The target was a DUF1161 domain-containing protein from Solimonas.

Its sequence: MRHILLGTVLATMATPALPAKACEELGAEISAKIEAKGIRGYSLRLVPAAQVGDQTVVGSCESGAMKLVYRRQ

The starting antibody Fv, numbered sequentially along each chain: VH: EVQLVQSGAEVKKPGESLKISCKGSGYTFTSYAIGWVRQMPGKGLEWMGIIYLDDSGTRYSPSFQGQVTISADKSISTAYLQWSSLKASDTAMYYCARQNVKDAQFAFDIWGQGTMVTVSS VL: DIQMTQSPSTLSASVGDRVTITCRASQSVLGVRAWYQQRPGKAPKLLIYKFSTLASGVPSRFSGSGSGTEFTLTISSLQPDDFATYYCQHYNFYNKRWTFGQGTKVEIK

Computed backbone of the complex, before any changes:
Amino acid sequence: MRHILLGTVLATMATPALPAKACEELGAEISAKIEAKGIRGYSLRLVPAAQVGDQTVVGSCESGAMKLVYRRQ
Amino acid sequence: EVQLVQSGAEVKKPGESLKISCKGSGYTFTSYAIGWVRQMPGKGLEWMGIIYLDDSGTRYSPSFQGQVTISADKSISTAYLQWSSLKASDTAMYYCARQNVKDAQFAFDIWGQGTMVTVSS
Amino acid sequence: DIQMTQSPSTLSASVGDRVTITCRASQSVLGVRAWYQQRPGKAPKLLIYKFSTLASGVPSRFSGSGSGTEFTLTISSLQPDDFATYYCQHYNFYNKRWTFGQGTKVEIK
């Protein structure tokens, strides 16, 4: 009955949901809102929440696991 | 009807200057951007750059930065692509296209008919 | 900078065939994707934006899919008007640049 050790490892190693499409759609909406304000000297990146550091967060996707970060250029 | 109408075909010699035009109609011109796309004979599409008509800001592909100038005259709803000194390698079809931010598209939803530029001795 | 590589470069197909064109990005970079159709002697036409959203007036036989570095255009039942060259496009949110794939020519068999 302890295939759960293997199953537990598999469950904890479960692949993230298909995040790129949902995060990219959010990024497009955020970019559209920023540019509607006439702001275009910026970039967006997608980073894991643990790697945000002092970067400015403008969106969150994948249940908070991924953050959209904004940088002036 | 929303449309972009480009200036007619050009036959030029190396070293000559050229300014081609793209006139928008049927929409609020300053609410969108105009991008320029090159297509060399028998080749694919290459994004050259864009002008944002609300503030006249420009952005260029690295391959075209310093090679062309993109500009606009908002009073006549017209964008321009300009060379100061044409080369034979500038022989191509040039399209203008409207960039649509609405619904977060970031795509070119309306295209001009193209302007053929031929540069030869 | 992102390179977009389409496959195949050319395909031959018959009316009624299901056609799939693949576009692969050289890196995973946050952005949106689009597809364009160019008939011979004509300007390009937007087919699909934001991966799978059909542009206005585009028939439902066209569909887009994919994630990560790979996305596809599918024509479920090829029609005579669909013999054209198809281009994928990526818009990069980091540098605000558009990149086209090299194109896929769909020819009559």

All the structures and binding outcomes described here came from computation, and none was measured.

The first round combined V101M and F106R in the third heavy-chain loop, and the pair was predicted to be harmless. Heavy Phe106 had rested against Ala28, Ser31 and Ala32 on a target helix. Arginine traded that packing for a hydrogen bond to Ser31 and a salt bridge with the target's Glu35, perhaps an even exchange. Heavy Met101, like the valine before it, only grazed the target. The starting design remained the parent.

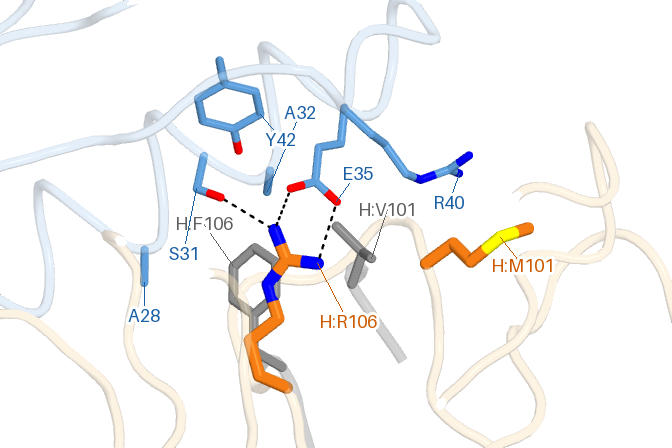
Heavy F106R and V101M near the target's Ser31, Glu35 and Arg40, with old side chains in gray, new ones in orange and target residues in blue. In every panel, a dashed line is a polar contact in that particular model; the text goes by what most predictions agree on, which may be fewer bonds.

Heavy D55L with light G31M ranked lower. Asp55, in the second heavy loop, had formed a salt bridge with the target's Arg40, whereas uncharged leucine found no lasting partner. Met31, in the first light loop, merely brushed the target's Glu24, as glycine had. The lost charge pair was a plausible cause.

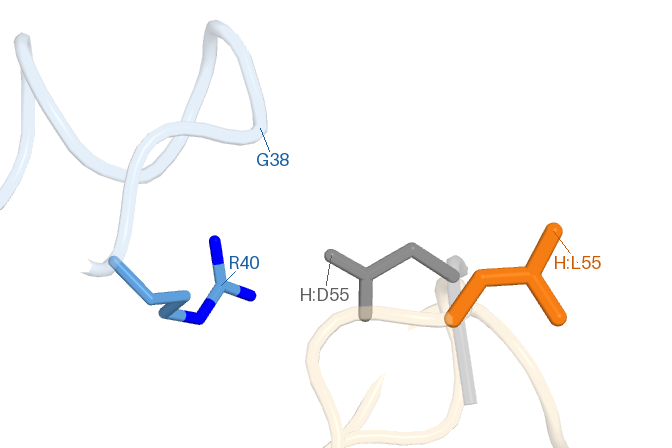
Heavy D55L beside the target's Gly38 and Arg40.

Two substitutions in the third heavy loop, K102R and A104G, were predicted to be advantageous. Arg102 just reached the target's Ala32, while Gly104 kept only a trace of alanine's packing against the target's Ala28. These faint contacts did not explain the gain, although elsewhere light Ser28 and Leu30 picked up the target's Leu18 and Leu44, respectively. This design became the parent.

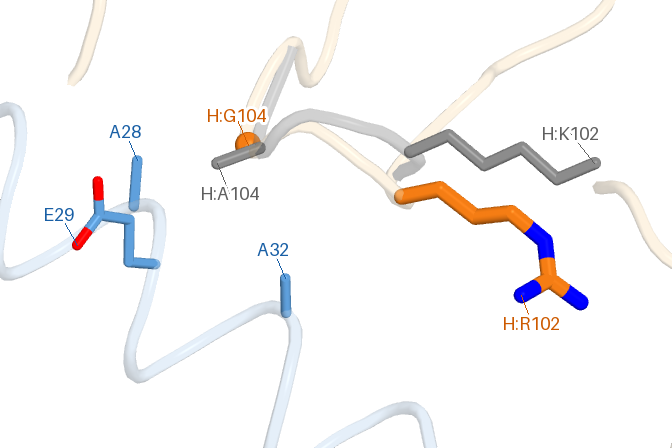
Heavy A104G and K102R facing the target's Ala28, Glu29 and Ala32.

Heavy F106L together with light K96Y was computed to be strongly unfavorable. Leu106 shifted along the target helix from Ala28 toward Glu35. In the third light loop, Tyr96 kept lysine's contact with the target's Tyr42 and added backbone hydrogen bonds there and at Ser43. However, heavy Asp55 and Arg59 both let go of the target's Arg40, so the local gains may have cost more elsewhere.

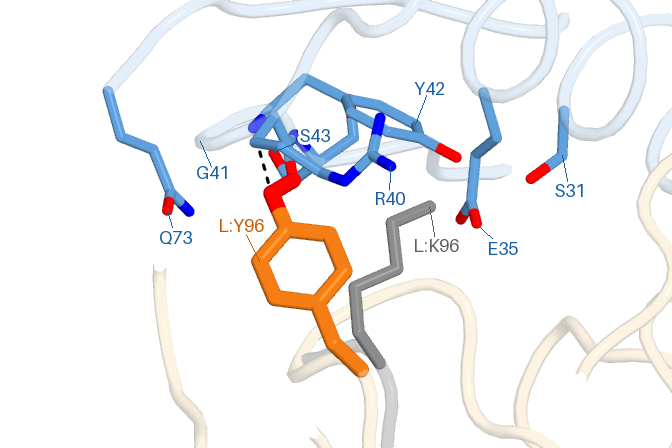
Light K96Y near the target's Tyr42 and Ser43.

The next round changed all three light loops with L30F, F51Y, Y94K and K96P, and it ranked below the parent. Phe30 covered leucine's largely hydrophobic patch, including the target's Leu44, Leu46 and Leu68. Tyr51 added a hydrogen bond to the target's Glu24, and Pro96 still lay against its Tyr42. Lys94 gained backbone hydrogen bonds but put a positive charge beside the target's Arg45, a possible liability in an otherwise well-connected interface.

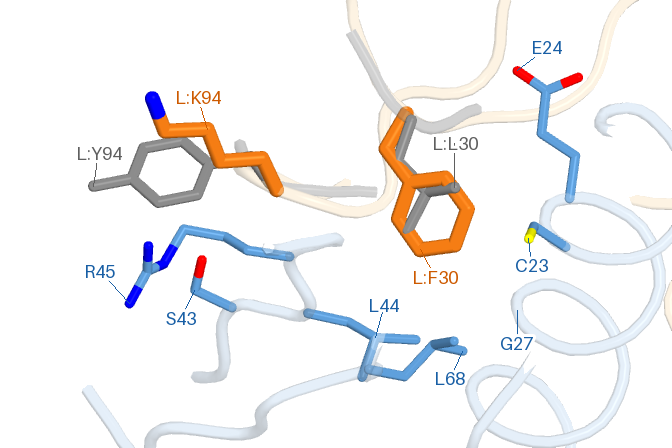
Light L30F and Y94K with the target's Glu24, Leu44, Arg45 and Leu68.

Heavy D55T with light L30Q, V32G and K96S was predicted to be severely damaging. The complex could not be placed reliably, so the new contacts were unknown. The substitutions removed the aspartate paired with the target's Arg40, the leucine on its hydrophobic patch, a valine skimming its helix and the lysine against its Tyr42. No single one could be blamed.

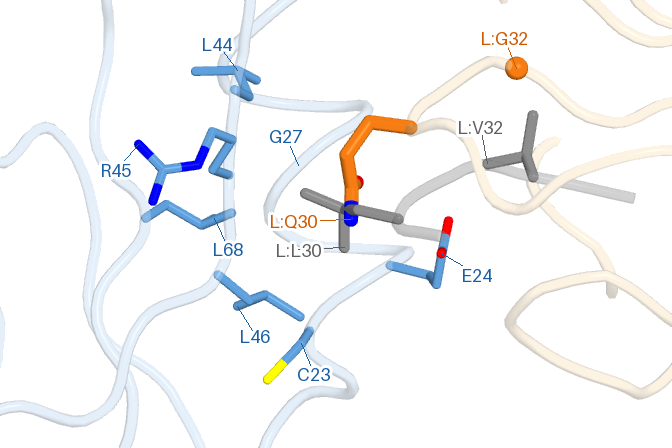
Light L30Q and V32G with the target's Glu24, Leu44, Leu46 and Leu68.

A design carrying heavy F106W and light L30K ranked far lower, again without a trustworthy binding geometry. Tryptophan may have been too bulky where phenylalanine had met the target helix, and lysine would have brought a charge to the leucines of the target's hydrophobic patch.

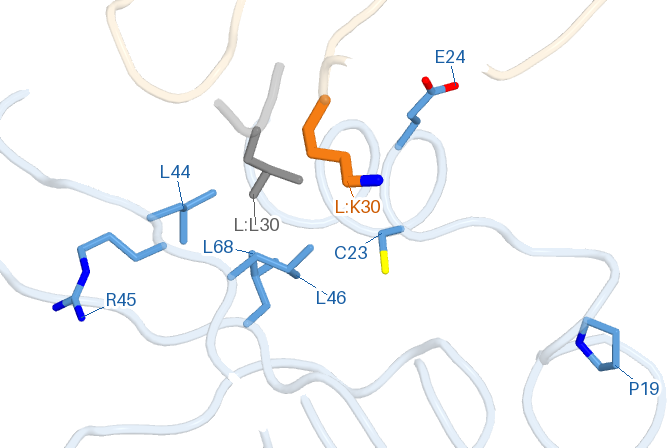
Light L30K with the target's Leu44, Leu46 and Leu68.

Heavy Y52W and F106I were predicted to be harmful. Trp52, in the second heavy loop, leaned on the target's Arg40 as tyrosine had, but heavy Arg59 lost its hydrogen bond to that residue's backbone. Ile106 kept the target's Ala28 and Ala32 and lost Ser31, suggesting that a branched side chain covered the helix less well than a flat ring.

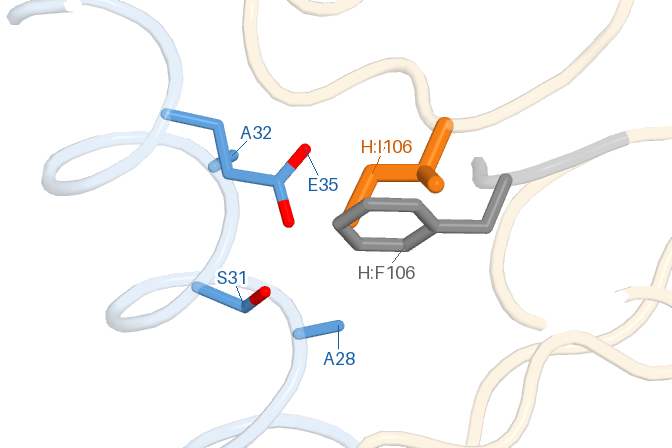
Heavy F106I against the target's Ala28, Ser31 and Ala32.

The computed result for heavy D55Y with G104L was highly unfavorable. Tyr55 replaced the salt bridge with glancing contacts at the target's Gly38 and Arg40, and Leu104 made no persistent contact. Heavy Arg59 also lost the target's Arg40, and heavy Phe106 slipped off its Ala28. The added bulk seemed to disturb neighbors while contributing little itself.

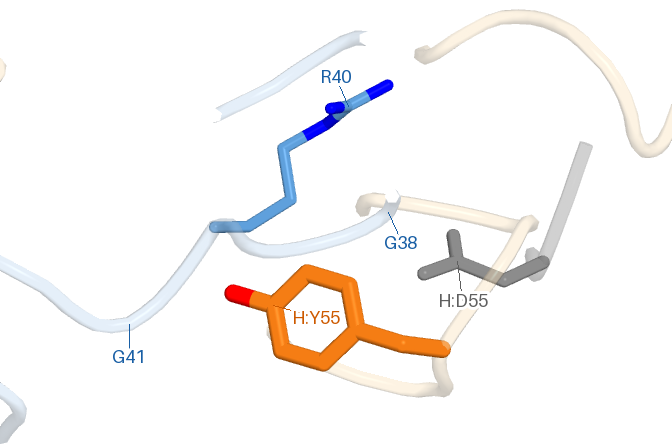
Heavy D55Y near the target's Gly38, Arg40 and Gly41.

F93H and Y94D, adjacent in the third light loop, were predicted to be helpful. His93 retained much of phenylalanine's packing, bonded backbone to backbone with the target's Leu44, and offered a hydrogen bond to its Ser31 that a phenyl ring could not make. Asp94 formed a salt bridge with the target's Arg45, where tyrosine had simply packed, and light Lys96 gained one with its Glu35. Better polar matching probably contributed, and both substitutions entered the parent.

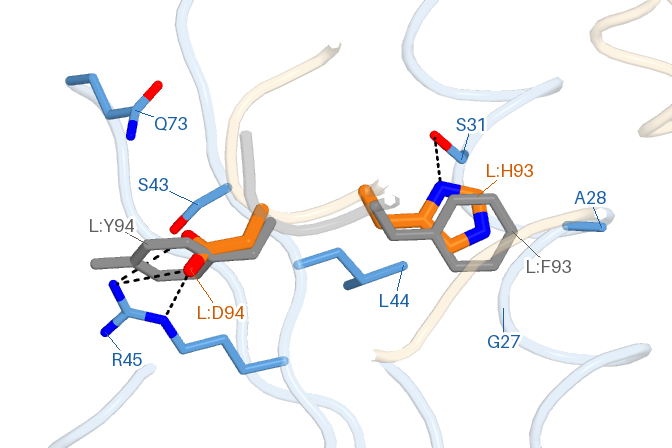
Light F93H and Y94D with the target's Ser31, Leu44 and Arg45.

Heavy G57A and V101Y, joined by light S52N and K96R, ranked higher. Ala57, in the second heavy loop, only brushed the target's Arg40. Heavy Tyr101 reached much further than valine, lying against the target's Glu35 and hydrogen bonding to Arg40. Asn52, in the second light loop, engaged the target's Lys21, which serine had not held. Light Arg96 gave up lysine's salt bridge, but its guanidinium group could serve several partners, and it bonded to the target's Gln73 and the backbone of Arg40 and Tyr42. Heavy Tyr52 gained a hydrogen bond to the target's Glu35, while heavy Asp55 lost its salt bridge. All four substitutions were carried forward, sharing the credit.

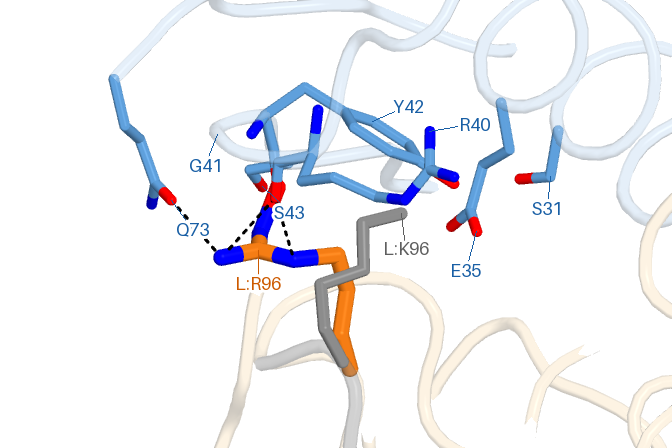
Light K96R among the target's Glu35, Arg40, Tyr42 and Gln73.

Heavy D55E with light D94Y was predicted to be very damaging. Heavy Asp55 was by now marginal, and glutamate made no stable contact. Restoring light Tyr94 kept the backbone pairing with the target's Leu44, but removed the hydrogen bond to Ser43 and the negative charge near Arg45. The light chain's contacts with the target's Pro16 and Leu18 also thinned. This was consistent with a preference for aspartate at light 94, without isolating it.

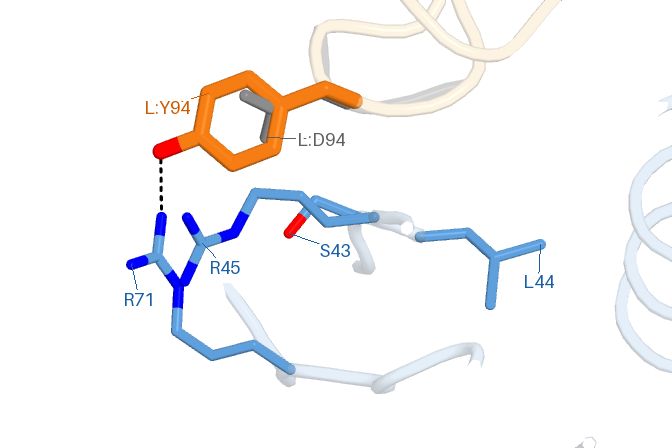
Light D94Y beside the target's Ser43, Leu44 and Arg45.

Two reversions, heavy G104A and light H93F, were predicted to be tolerated, with little net change. Both restored packing against the target's Ala28, while Phe93 gave up histidine's hydrogen bond to Ser31. At the target's Arg40, heavy Asp55 regained its salt bridge as heavy Tyr101 lost its hydrogen bond. The exchanges apparently balanced, and the parent was kept.

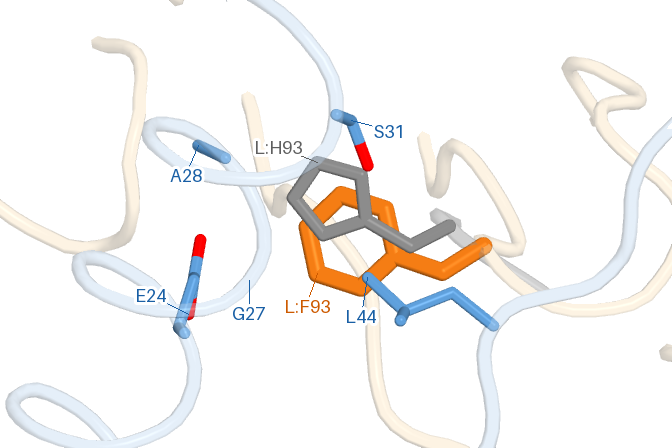
Light H93F near the target's Gly27, Ala28, Ser31 and Leu44.

Heavy Y52F and light R96W together ranked lower. Without its hydroxyl, heavy Phe52 still touched the target's Arg40 but could not bond to Glu35. Light Trp96 stayed against the target's Tyr42 and bonded to its backbone, yet lost arginine's hydrogen bonds to Arg40 and Gln73. Packing alone appeared a poor replacement for these polar links.

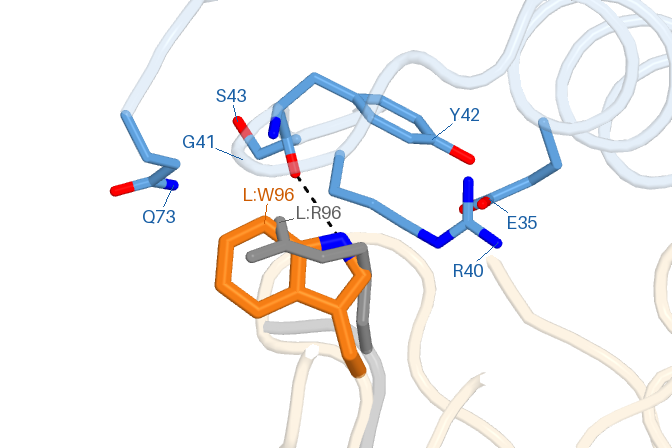
Light R96W with the target's Arg40, Tyr42 and Gln73.

Pairing heavy Y101H with light R96F was computed to be sharply unfavorable. The shorter His101 only skimmed the target's Glu35 and Arg40. Phe96 kept the packing against the target's Tyr42 but none of arginine's hydrogen bonds, and heavy Tyr52 lost its bond to Glu35. Weakening one polar network from both chains probably accounted for the drop.

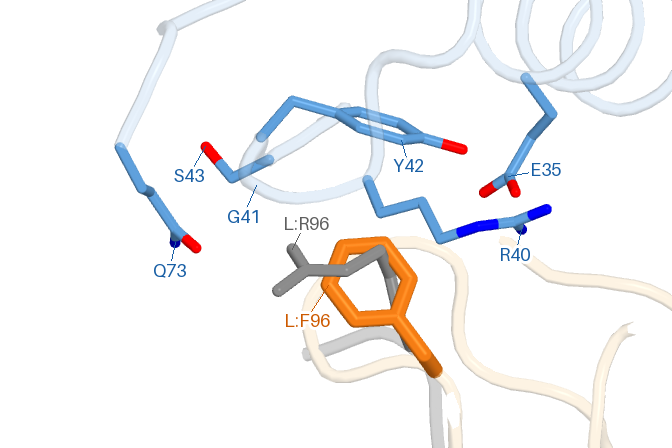
Light R96F near the target's Arg40, Tyr42 and Gln73.

Heavy G104Y with light F51I, Y91L and R96K ranked far below the parent. Heavy Tyr104 added packing along the target helix, but light Ile51 lost a backbone hydrogen bond to the target's Glu24, and Leu91, in the third light loop, lost tyrosine's faint contacts. Light Lys96 bonded to the target's Ser31 and Tyr42 but no longer to Arg40 or Gln73, and heavy Tyr101 also lost its bond to Arg40. The extra packing evidently did not compensate.

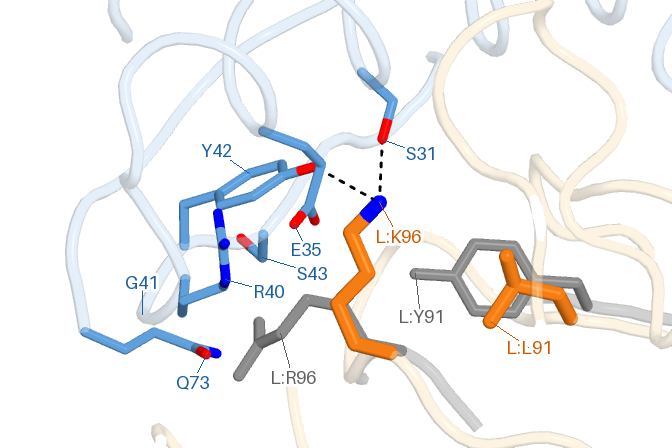
Light R96K and Y91L with the target's Ser31, Glu35, Tyr42 and Gln73.

Heavy G104S and light V29I were predicted to be harmful. Ser104 settled against the target's Ala28, while Ile29, in the first light loop, lost valine's slight contact with the target's Pro19. Nearby, light Ala25 and Ser28 released the target's loop from Pro16 to Leu18. Since alanine had been tolerated at heavy 104, disturbance of the light loop seemed the likelier cause.

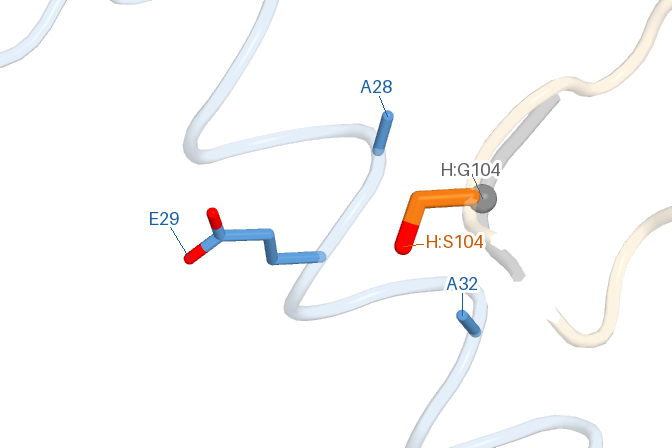
Heavy G104S facing the target's Ala28, Glu29 and Ala32.

The best design was therefore the parent from round eleven, with heavy G57A, V101Y, K102R and A104G and light S52N, F93H, Y94D and K96R. It ranked far above the start, and its interface was predicted with confidence.

Its sequence: VH: EVQLVQSGAEVKKPGESLKISCKGSGYTFTSYAIGWVRQMPGKGLEWMGIIYLDDSATRYSPSFQGQVTISADKSISTAYLQWSSLKASDTAMYYCARQNYRDGQFAFDIWGQGTMVTVSS VL: DIQMTQSPSTLSASVGDRVTITCRASQSVLGVRAWYQQRPGKAPKLLIYKFNTLASGVPSRFSGSGSGTEFTLTISSLQPDDFATYYCQHYNHDNRRWTFGQGTKVEIK

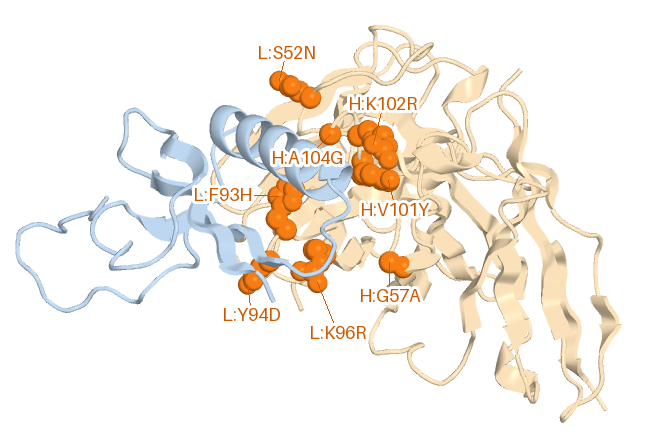
The final complex, with the target in pale blue, the binder in pale orange and side chains differing from the start as orange spheres.

Taken together, the predictions favored a polar network around the target's Glu35, Arg40 and Tyr42, supplied by tyrosines at heavy 52 and 101, heavy Asp54 and Arg59, and light Arg96. Along the target's strand, they favored aspartate at light 94 near Ser43 and Arg45, with histidine or phenylalanine at light 93 pairing with the Leu44 backbone. Light Leu30 suited the target's hydrophobic patch, and heavy Phe106 suited its helix, where arginine was also tolerated. Light Arg33, Phe51 and Asn52 held the target's Lys21 and Glu24, while the first light loop and nearby framework held the stretch around Leu18.

The predictions disfavored designs with polar residues at light 30, aromatics at light 96, bulky residues at heavy 104, aliphatic residues or tryptophan at heavy 106, or any tested replacement for heavy Asp55. Because substitutions always came in groups, these preferences remained inferences from combinations.